Minibinder variants against a RelE/ParE family protein

The surface this binder covers is a largely hydrophobic patch of β-strands, bordered by a helix, an acidic loop and the C-terminal tail. It belongs to a plasmid stabilization system protein of the RelE/ParE family from Bacillota.

Target sequence: MKIIYKKAAIDDLLNTENYIINQFHNDQAAKKLKNNIVDTISLLKDNPYLGPKMSDRFDIDTPFRYLIVSKQLVFYNVNEENIEIIRILDSRQDYLSLLF

The starting binder has 85 residues in three helices: NDDEDAEEEEELEIGLAFFYVFLDEALDLLRESGGSAEDVQSLASAAVAPIKAALKQGDKKKIIKAIKKQLRKLAKLIKKYKAAQ

Computed backbone of the complex, before any changes:
């Protein structure tokens, strides 16, 4: 199966990398985090259902699954031919502040 | 109980992140359907308000319950918007 990153997921990863570089001045830590996320996501090629279903956790009608990698939430979906990486979000982020 | 607190904190964090993902998708679909900036702001405000109210009370179980309710509403809206496209 192929892994497809949606644009929003690519942007999420770049934003996290830039945040670490700019706030902590640590290019190596940002690179290490990115590589760890990408490497863990690559495991889905052979194990697409590794992440638990969001529907089991929140009793909602959604096909989304998730992984937790170094406090990053990777939201993905398995379709017939592809694994779609939807978003890669920091679990500690104040998302309500981002909306307003 | 440290284990129970950790599980509730994880559920809260995942739930907020998922709420953000679902709301963002619903807002994008509203924009694609010709929704005005005012329509988008109204949807965002209506979805966020119950969660903000629960956060002020500080009870993680009530916050998680509010998140779950909003997620169900957003899932229905997303399905409705996609069916109309």
């Amino acid at each position: 199966m192929k892994i497809i990153y949606k644009k929003a997921a690519i942007d999420d990863l770049l934003n996290t990398e830039n945040y670490i570089i700019n706030q902590f001045h640590n290019d190596q830590a940002a690179k290490k985090l990115k590589n760890n996320i990408v490497d863990t996501i690559s495991l889905l090629k052979d194990n697409p259902y590794l992440g638990p279903k969001m529907s089991d956790r929140f009793d909602i009608d959604t096909p989304f699954r998730y992984l937790i990698v170094s406090k990053q939430l990777v939201f993905y979906n398995v379709n017939e031919e592809n694994i779609e990486i939807i978003r890669i979000l920091d679990s500690r982020q104040d998302y309500l502040s981002l909306l307003f | 109980n440290d284990d129970e607190d950790a599980e509730e904190e994880e559920e809260l964090e995942i739930g907020l992140a998922f709420f953000y993902v679902f709301l963002d998708e619903a807002l994008d679909l509203l924009r694609e359907s010709g929704g005005s900036a005012e329509d988008v702001q109204s949807l965002a405000s209506a979805a966020v308000a119950p969660i903000k109210a629960a956060l002020k009370q500080g009870d993680k179980k009530k916050i998680i319950k509010a998140i779950k309710k909003q997620l169900r509403k957003l899932a229905k809206l997303i399905k409705k918007y996609k069916a109309a496209q």

Every structure and binding outcome described here is computed, not measured.

Binder helix 1 lies across the strands, helix 2 meets the target's tail, and helix 3 sits beside target F58, I60 and D61. Each candidate adds binder mutations to the current lead, the best design so far, and is compared with it. The starting design is the first lead.

The first candidate is A75→K, in helix 3, where the alanine only grazes target D61. Predicted binding is essentially unchanged, and the mutation is not kept. The lysine lies against target I60 and D61, forming a salt bridge with D61 and a hydrogen bond to its backbone. Contacts lost elsewhere, including that of binder R72 with target I60, may offset these additions.

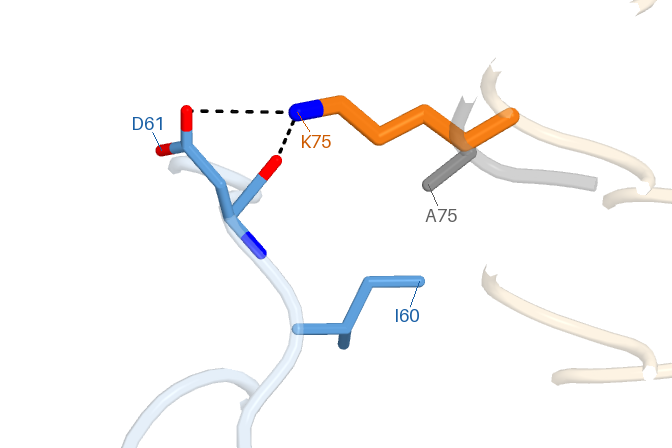
A75→K beside target I60 and D61, with the old side chain gray, the new one orange and target residues blue. Dashes in these pictures mark polar contacts in a single prediction; the text goes by what most predictions agree on, which may be fewer bonds.

I14→W + K52→W changes a helix 1 isoleucine nestled against target M54, F58 and L73, and a helix 2 lysine that skims target L96 and F100. The result is a large predicted loss. Binder W14 keeps target L73 but trades M54 and F58 for R57, Y66 and I68, while binder W52 rests on target F100. Tryptophan may be too bulky for the isoleucine's site, though the two mutations cannot be separated.

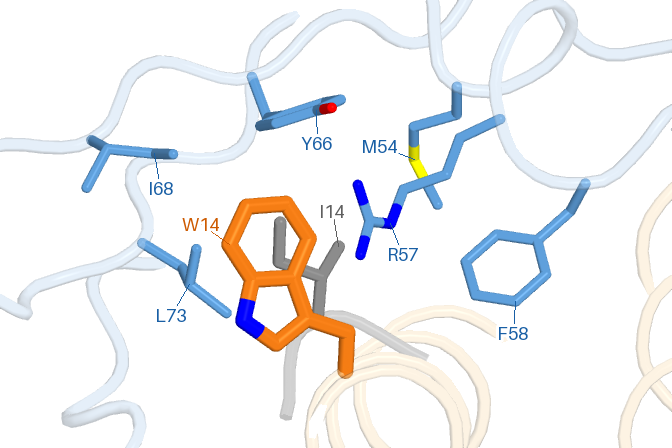
I14→W among target M54, R57, F58, Y66, I68 and L73.

V48→W + L55→W enlarges two helix 2 residues that touch target F100 and L96, respectively. The modelled interface is about as good as before, and the current lead stays. Binder W48 spreads over target L96, L99 and F100, and binder W55 keeps target L96. Binder L23 and I51 lose their tail contacts, so the extra bulk seems merely to redistribute packing.

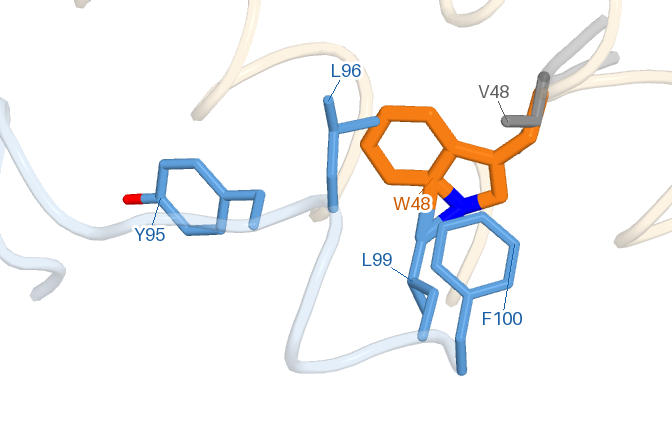
V48→W with target Y95, L96, L99 and F100.

I14→G removes the side chain that meets target M54, F58 and L73. Predicted binding is sharply reduced. Glycine hardly reaches target R57 and F58, and binder E10 exchanges its salt bridge with target R57 for a backbone hydrogen bond. Lost hydrophobic packing is the likely cause, perhaps compounded by glycine's tendency to loosen a helix.

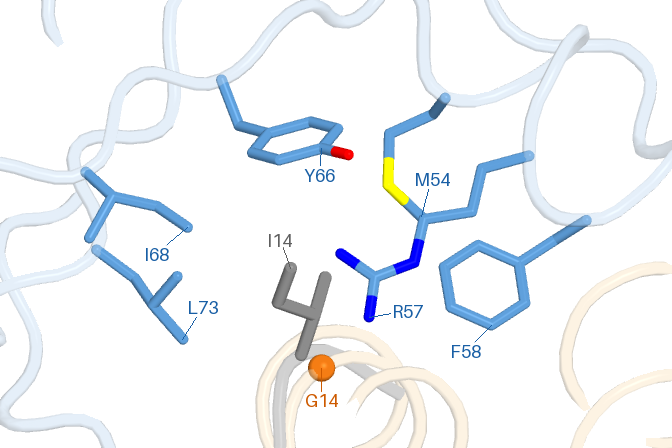
I14→G with target M54, R57, F58 and L73.

E10→R + F18→D alters two helix 1 residues: E10 forms a salt bridge with target R57, and F18 fills a pocket of target M54, F58, I60, T62, F64 and F75. The modelled interface deteriorates severely, and the binder can no longer be placed reliably. Charge repulsion at position 10 and a carboxylate in a hydrophobic pocket are both plausible causes.

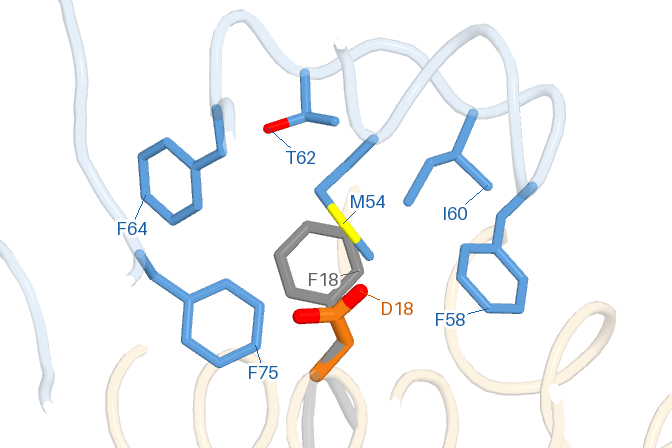
F18→D, overlaid on the current lead's pose, among target M54, F58, I60, T62, F64 and F75.

In A17→M + L55→F, the helix 1 alanine faces target F75 and Y95, and the helix 2 leucine meets target L96. There is no clear predicted gain or loss, so neither is retained. Methionine leaves target F75 but keeps Y95 and reaches L73, L89 and S91, while phenylalanine stays on target L96. Both sites appear to have room for larger hydrophobic residues.

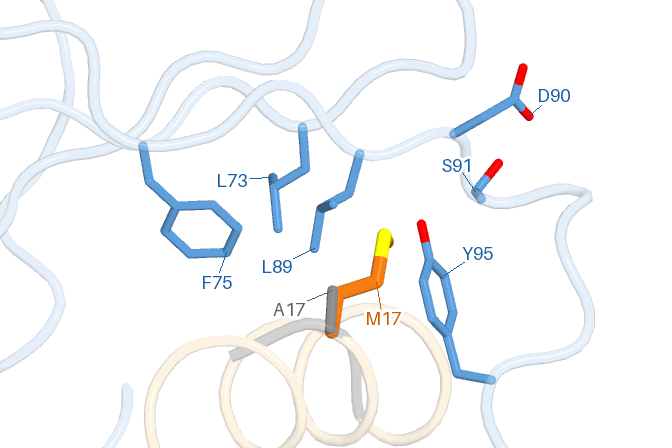
A17→M near target L73, F75, L89, S91 and Y95.

E10→Y + F18→I again replaces the partner of target R57 and the ring in the hydrophobic pocket. Predicted binding is reduced. Tyrosine gives up the salt bridge and lies on target I68, while isoleucine reaches only target M54 and F58. An underfilled pocket, the missing charge pair or both could be responsible.

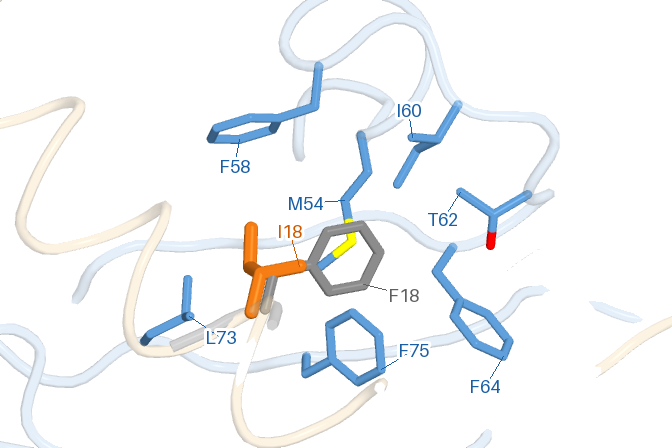
F18→I with target M54, F58, I60, T62, F64 and F75.

Y20→R + F22→Q replaces two helix 1 rings, the first against target L89, Y95 and L99, the second against target I60, T62 and F64. The modelled interface improves, and this candidate becomes the current lead. Arginine retains target L89 and hydrogen-bonds to target Q93, despite approaching the positive target R87; glutamine only brushes target T62 and F64. Binder L16 and L55 pick up target Y95 and L99, respectively. A better fit to the tail may explain the result, but neither mutation can be credited alone.

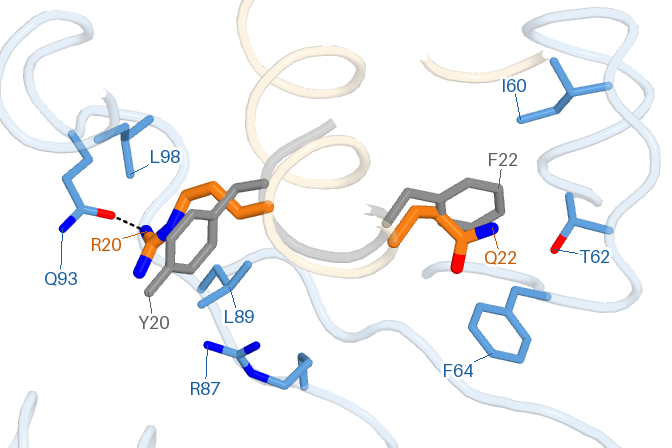
Y20→R + F22→Q with target I60, T62, F64, R87, L89 and Q93.

L12→S + D24→L changes a helix 1 leucine that now touches target Y95 and an aspartate that pairs with target R87. A large predicted loss follows. Serine makes no consistent contact, and the new leucine barely reaches target R87 and L99. Losing the salt bridge is a plausible cause, although binder L12 and L16 also give up their contacts with target Y95.

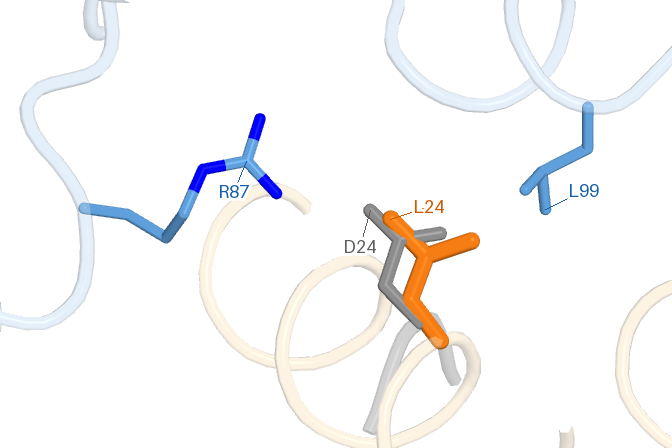
D24→L beside target R87 and L99.

E9→Q + V48→M combines a helix 1 position without a regular target partner and a helix 2 valine that touches target L99 in the current lead. Predicted binding stays about level, and the pair is set aside. Glutamine remains unengaged, while methionine adds target F100. As with tryptophan, wider tail contact from position 48 brings no evident benefit.

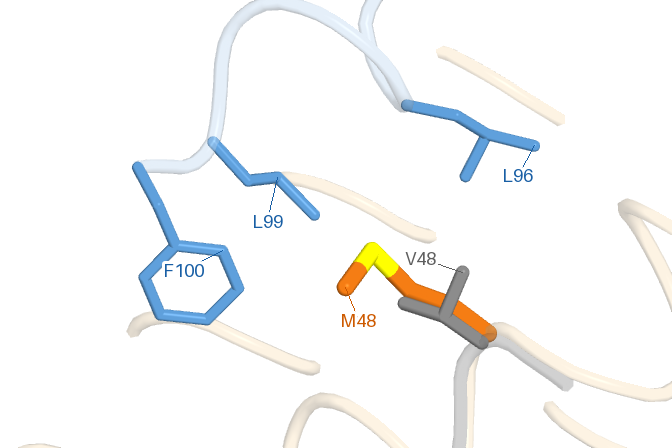
V48→M with target L96, L99 and F100.

E11→D + F18→Y shortens a helix 1 glutamate lying on target F58 and adds a hydroxyl to the pocket ring. The modelled interface holds roughly steady, leaving the current lead in place. Aspartate forms a salt bridge with target R57. Tyrosine preserves the contacts with target M54, I60, T62, F64 and F75 and hydrogen-bonds to T62, suggesting that the pocket accepts either ring.

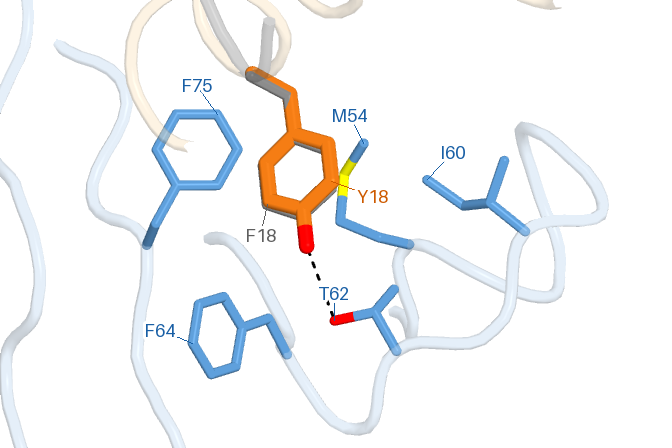
F18→Y among target M54, I60, T62, F64 and F75.

E11→Q removes the charge from the same glutamate on target F58. Predicted binding is practically unchanged, and the current lead stands. Glutamine keeps that contact and hydrogen-bonds to the backbone of target R57, which also gains a salt bridge from binder E7. These polar additions may be worth little, or be offset as binder L55 leaves target L99.

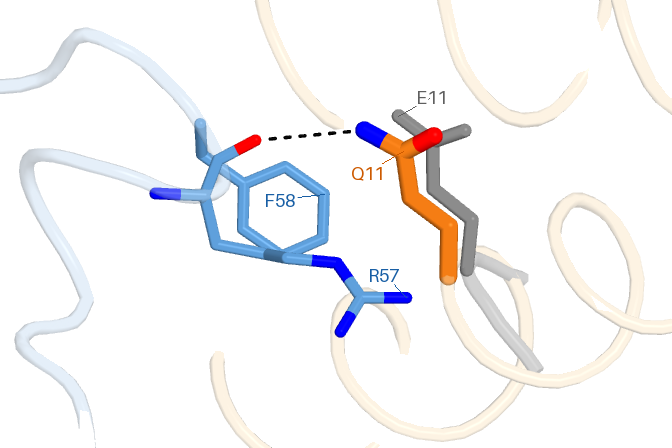
E11→Q beside target R57 and F58.

L16→Y + K68→F puts rings in place of a helix 1 leucine touching target Y95 and L98 and a helix 3 lysine touching target F58. The predicted loss is large, with no dependable binding geometry. Either ring might crowd the interface, but there are no reliable contacts to explain the result.

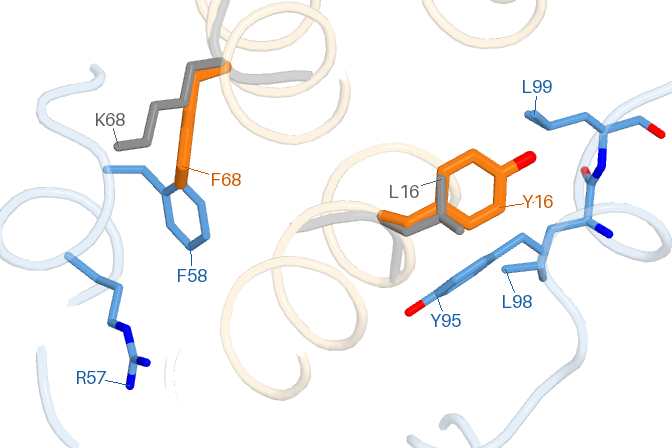
L16→Y + K68→F, overlaid on the current lead's pose, near target R57, F58, Y95, L98 and L99.

V21→R replaces a helix 1 valine set against target F75 and R87. Predicted binding is greatly reduced, and the binder's placement becomes uncertain. A long, positive side chain probably fits poorly in a compact site next to a target arginine.

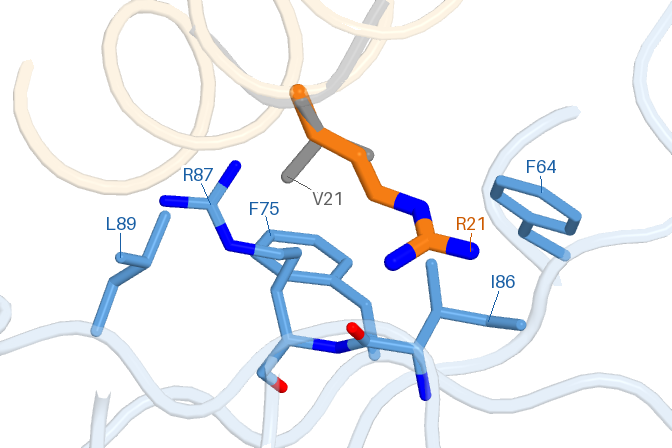
V21→R, overlaid on the current lead's pose, near target F64, F75, I86, R87 and L89.

E11→Q + L12→I changes neighbours that contact target F58 and Y95, respectively. This brings a predicted gain, and both mutations join the current lead. Glutamine again lies on target F58 and bonds to the backbone of target R57, while isoleucine has no stable target contact. Binder L16 and F19 now meet target L96, and binder R20 leaves target R87 and hydrogen-bonds to the backbone of target Y95. Since E11→Q alone is neutral, L12→I appears to matter, by itself or with the glutamine, perhaps by letting the tail settle differently.

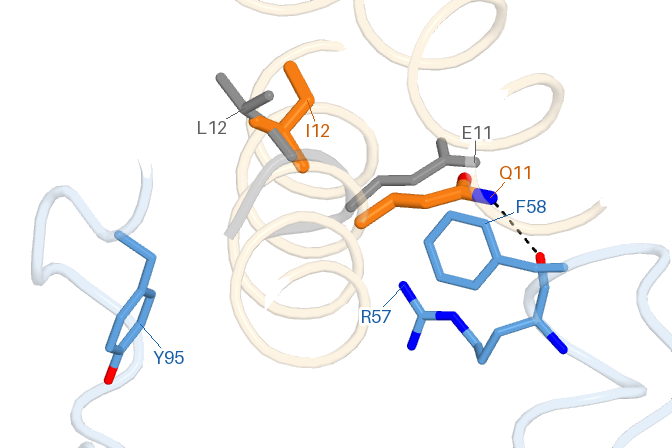
E11→Q + L12→I with target R57, F58 and Y95.

F18→L + K79→G replaces the pocket ring and a helix 3 lysine that has no persistent contact in the current lead. The modelled interface deteriorates markedly. Leucine touches target M54, F58 and F75 but misses I60, T62 and F64, and binder R20 loses contacts with the tail. As with isoleucine, incomplete filling is a likely cause, though glycine may also destabilize helix 3.

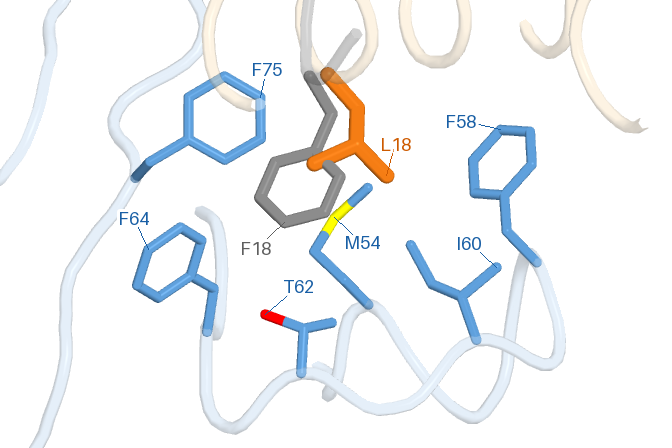
F18→L among target M54, F58, I60, T62, F64 and F75.

A75→I enlarges the helix 3 alanine at the edge of target D61. Predicted binding is improved, and the mutation is kept. Isoleucine rests against target I60 and D61. Binder V21 gains target F64, binder I67 gains target F58, and binder R72 hydrogen-bonds to the backbone of target D59. Lysine reaches the same loop residues without benefit, so compact hydrophobic packing may suit this site better, although the two are tested in different leads.

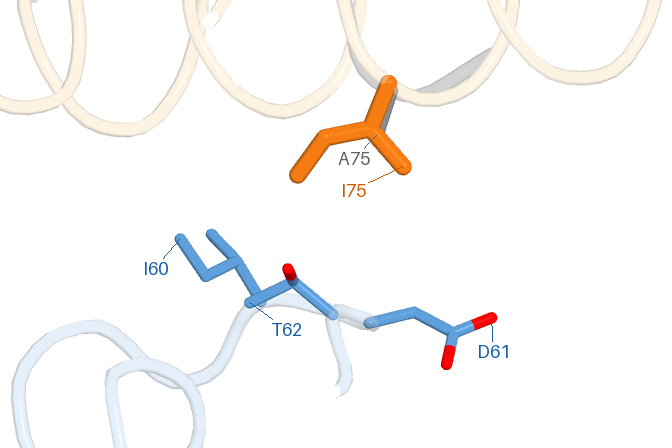
A75→I beside target I60, D61 and T62.

The best design overall carries E11→Q + L12→I + Y20→R + F22→Q + A75→I. It shows a large predicted gain over the start, and its interface is modelled with confidence.

Final sequence: NDDEDAEEEEQIEIGLAFFRVQLDEALDLLRESGGSAEDVQSLASAAVAPIKAALKQGDKKKIIKAIKKQLRKLIKLIKKYKAAQ

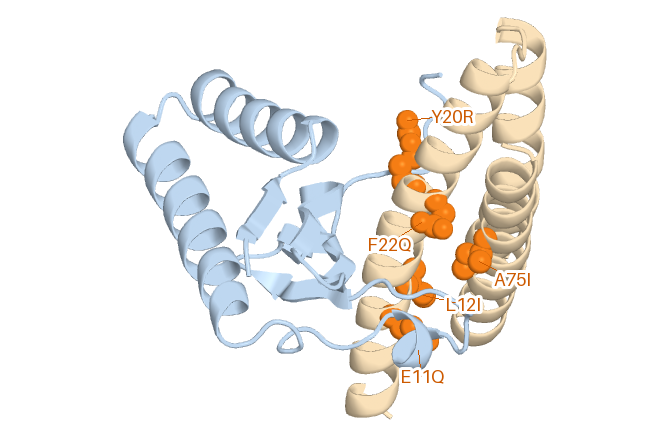
The final complex, with the target pale blue, the binder pale orange and side chains that differ from the start as orange spheres.

The predictions favor a binder that lays a closely fitted hydrophobic stripe of helix 1 across the target's strands. Binder position 14 suits a medium-sized side chain such as isoleucine against target M54 and L73. Position 18 suits phenylalanine or tyrosine, which span the pocket from target M54 to F64, and position 21 suits a compact residue such as valine against target F75. On helix 3, isoleucine at position 75 extends the packing to target I60 and D61.

Around this core, the favored designs keep binder E10 and D24 opposite target R57 and R87, although neither acid is tested alone. Binder R20 with Q22, and Q11 with I12, are supported as pairs. Positions 17, 48 and 55 accept larger hydrophobic residues without evident reward. The predictions argue most directly against glycine at 14 and arginine at 21. With less certainty, because the mutations come in pairs, they also disfavor tryptophan at 14, nonaromatic residues at 18, removal of the flanking acids, and aromatic rings at 16 and 68 together.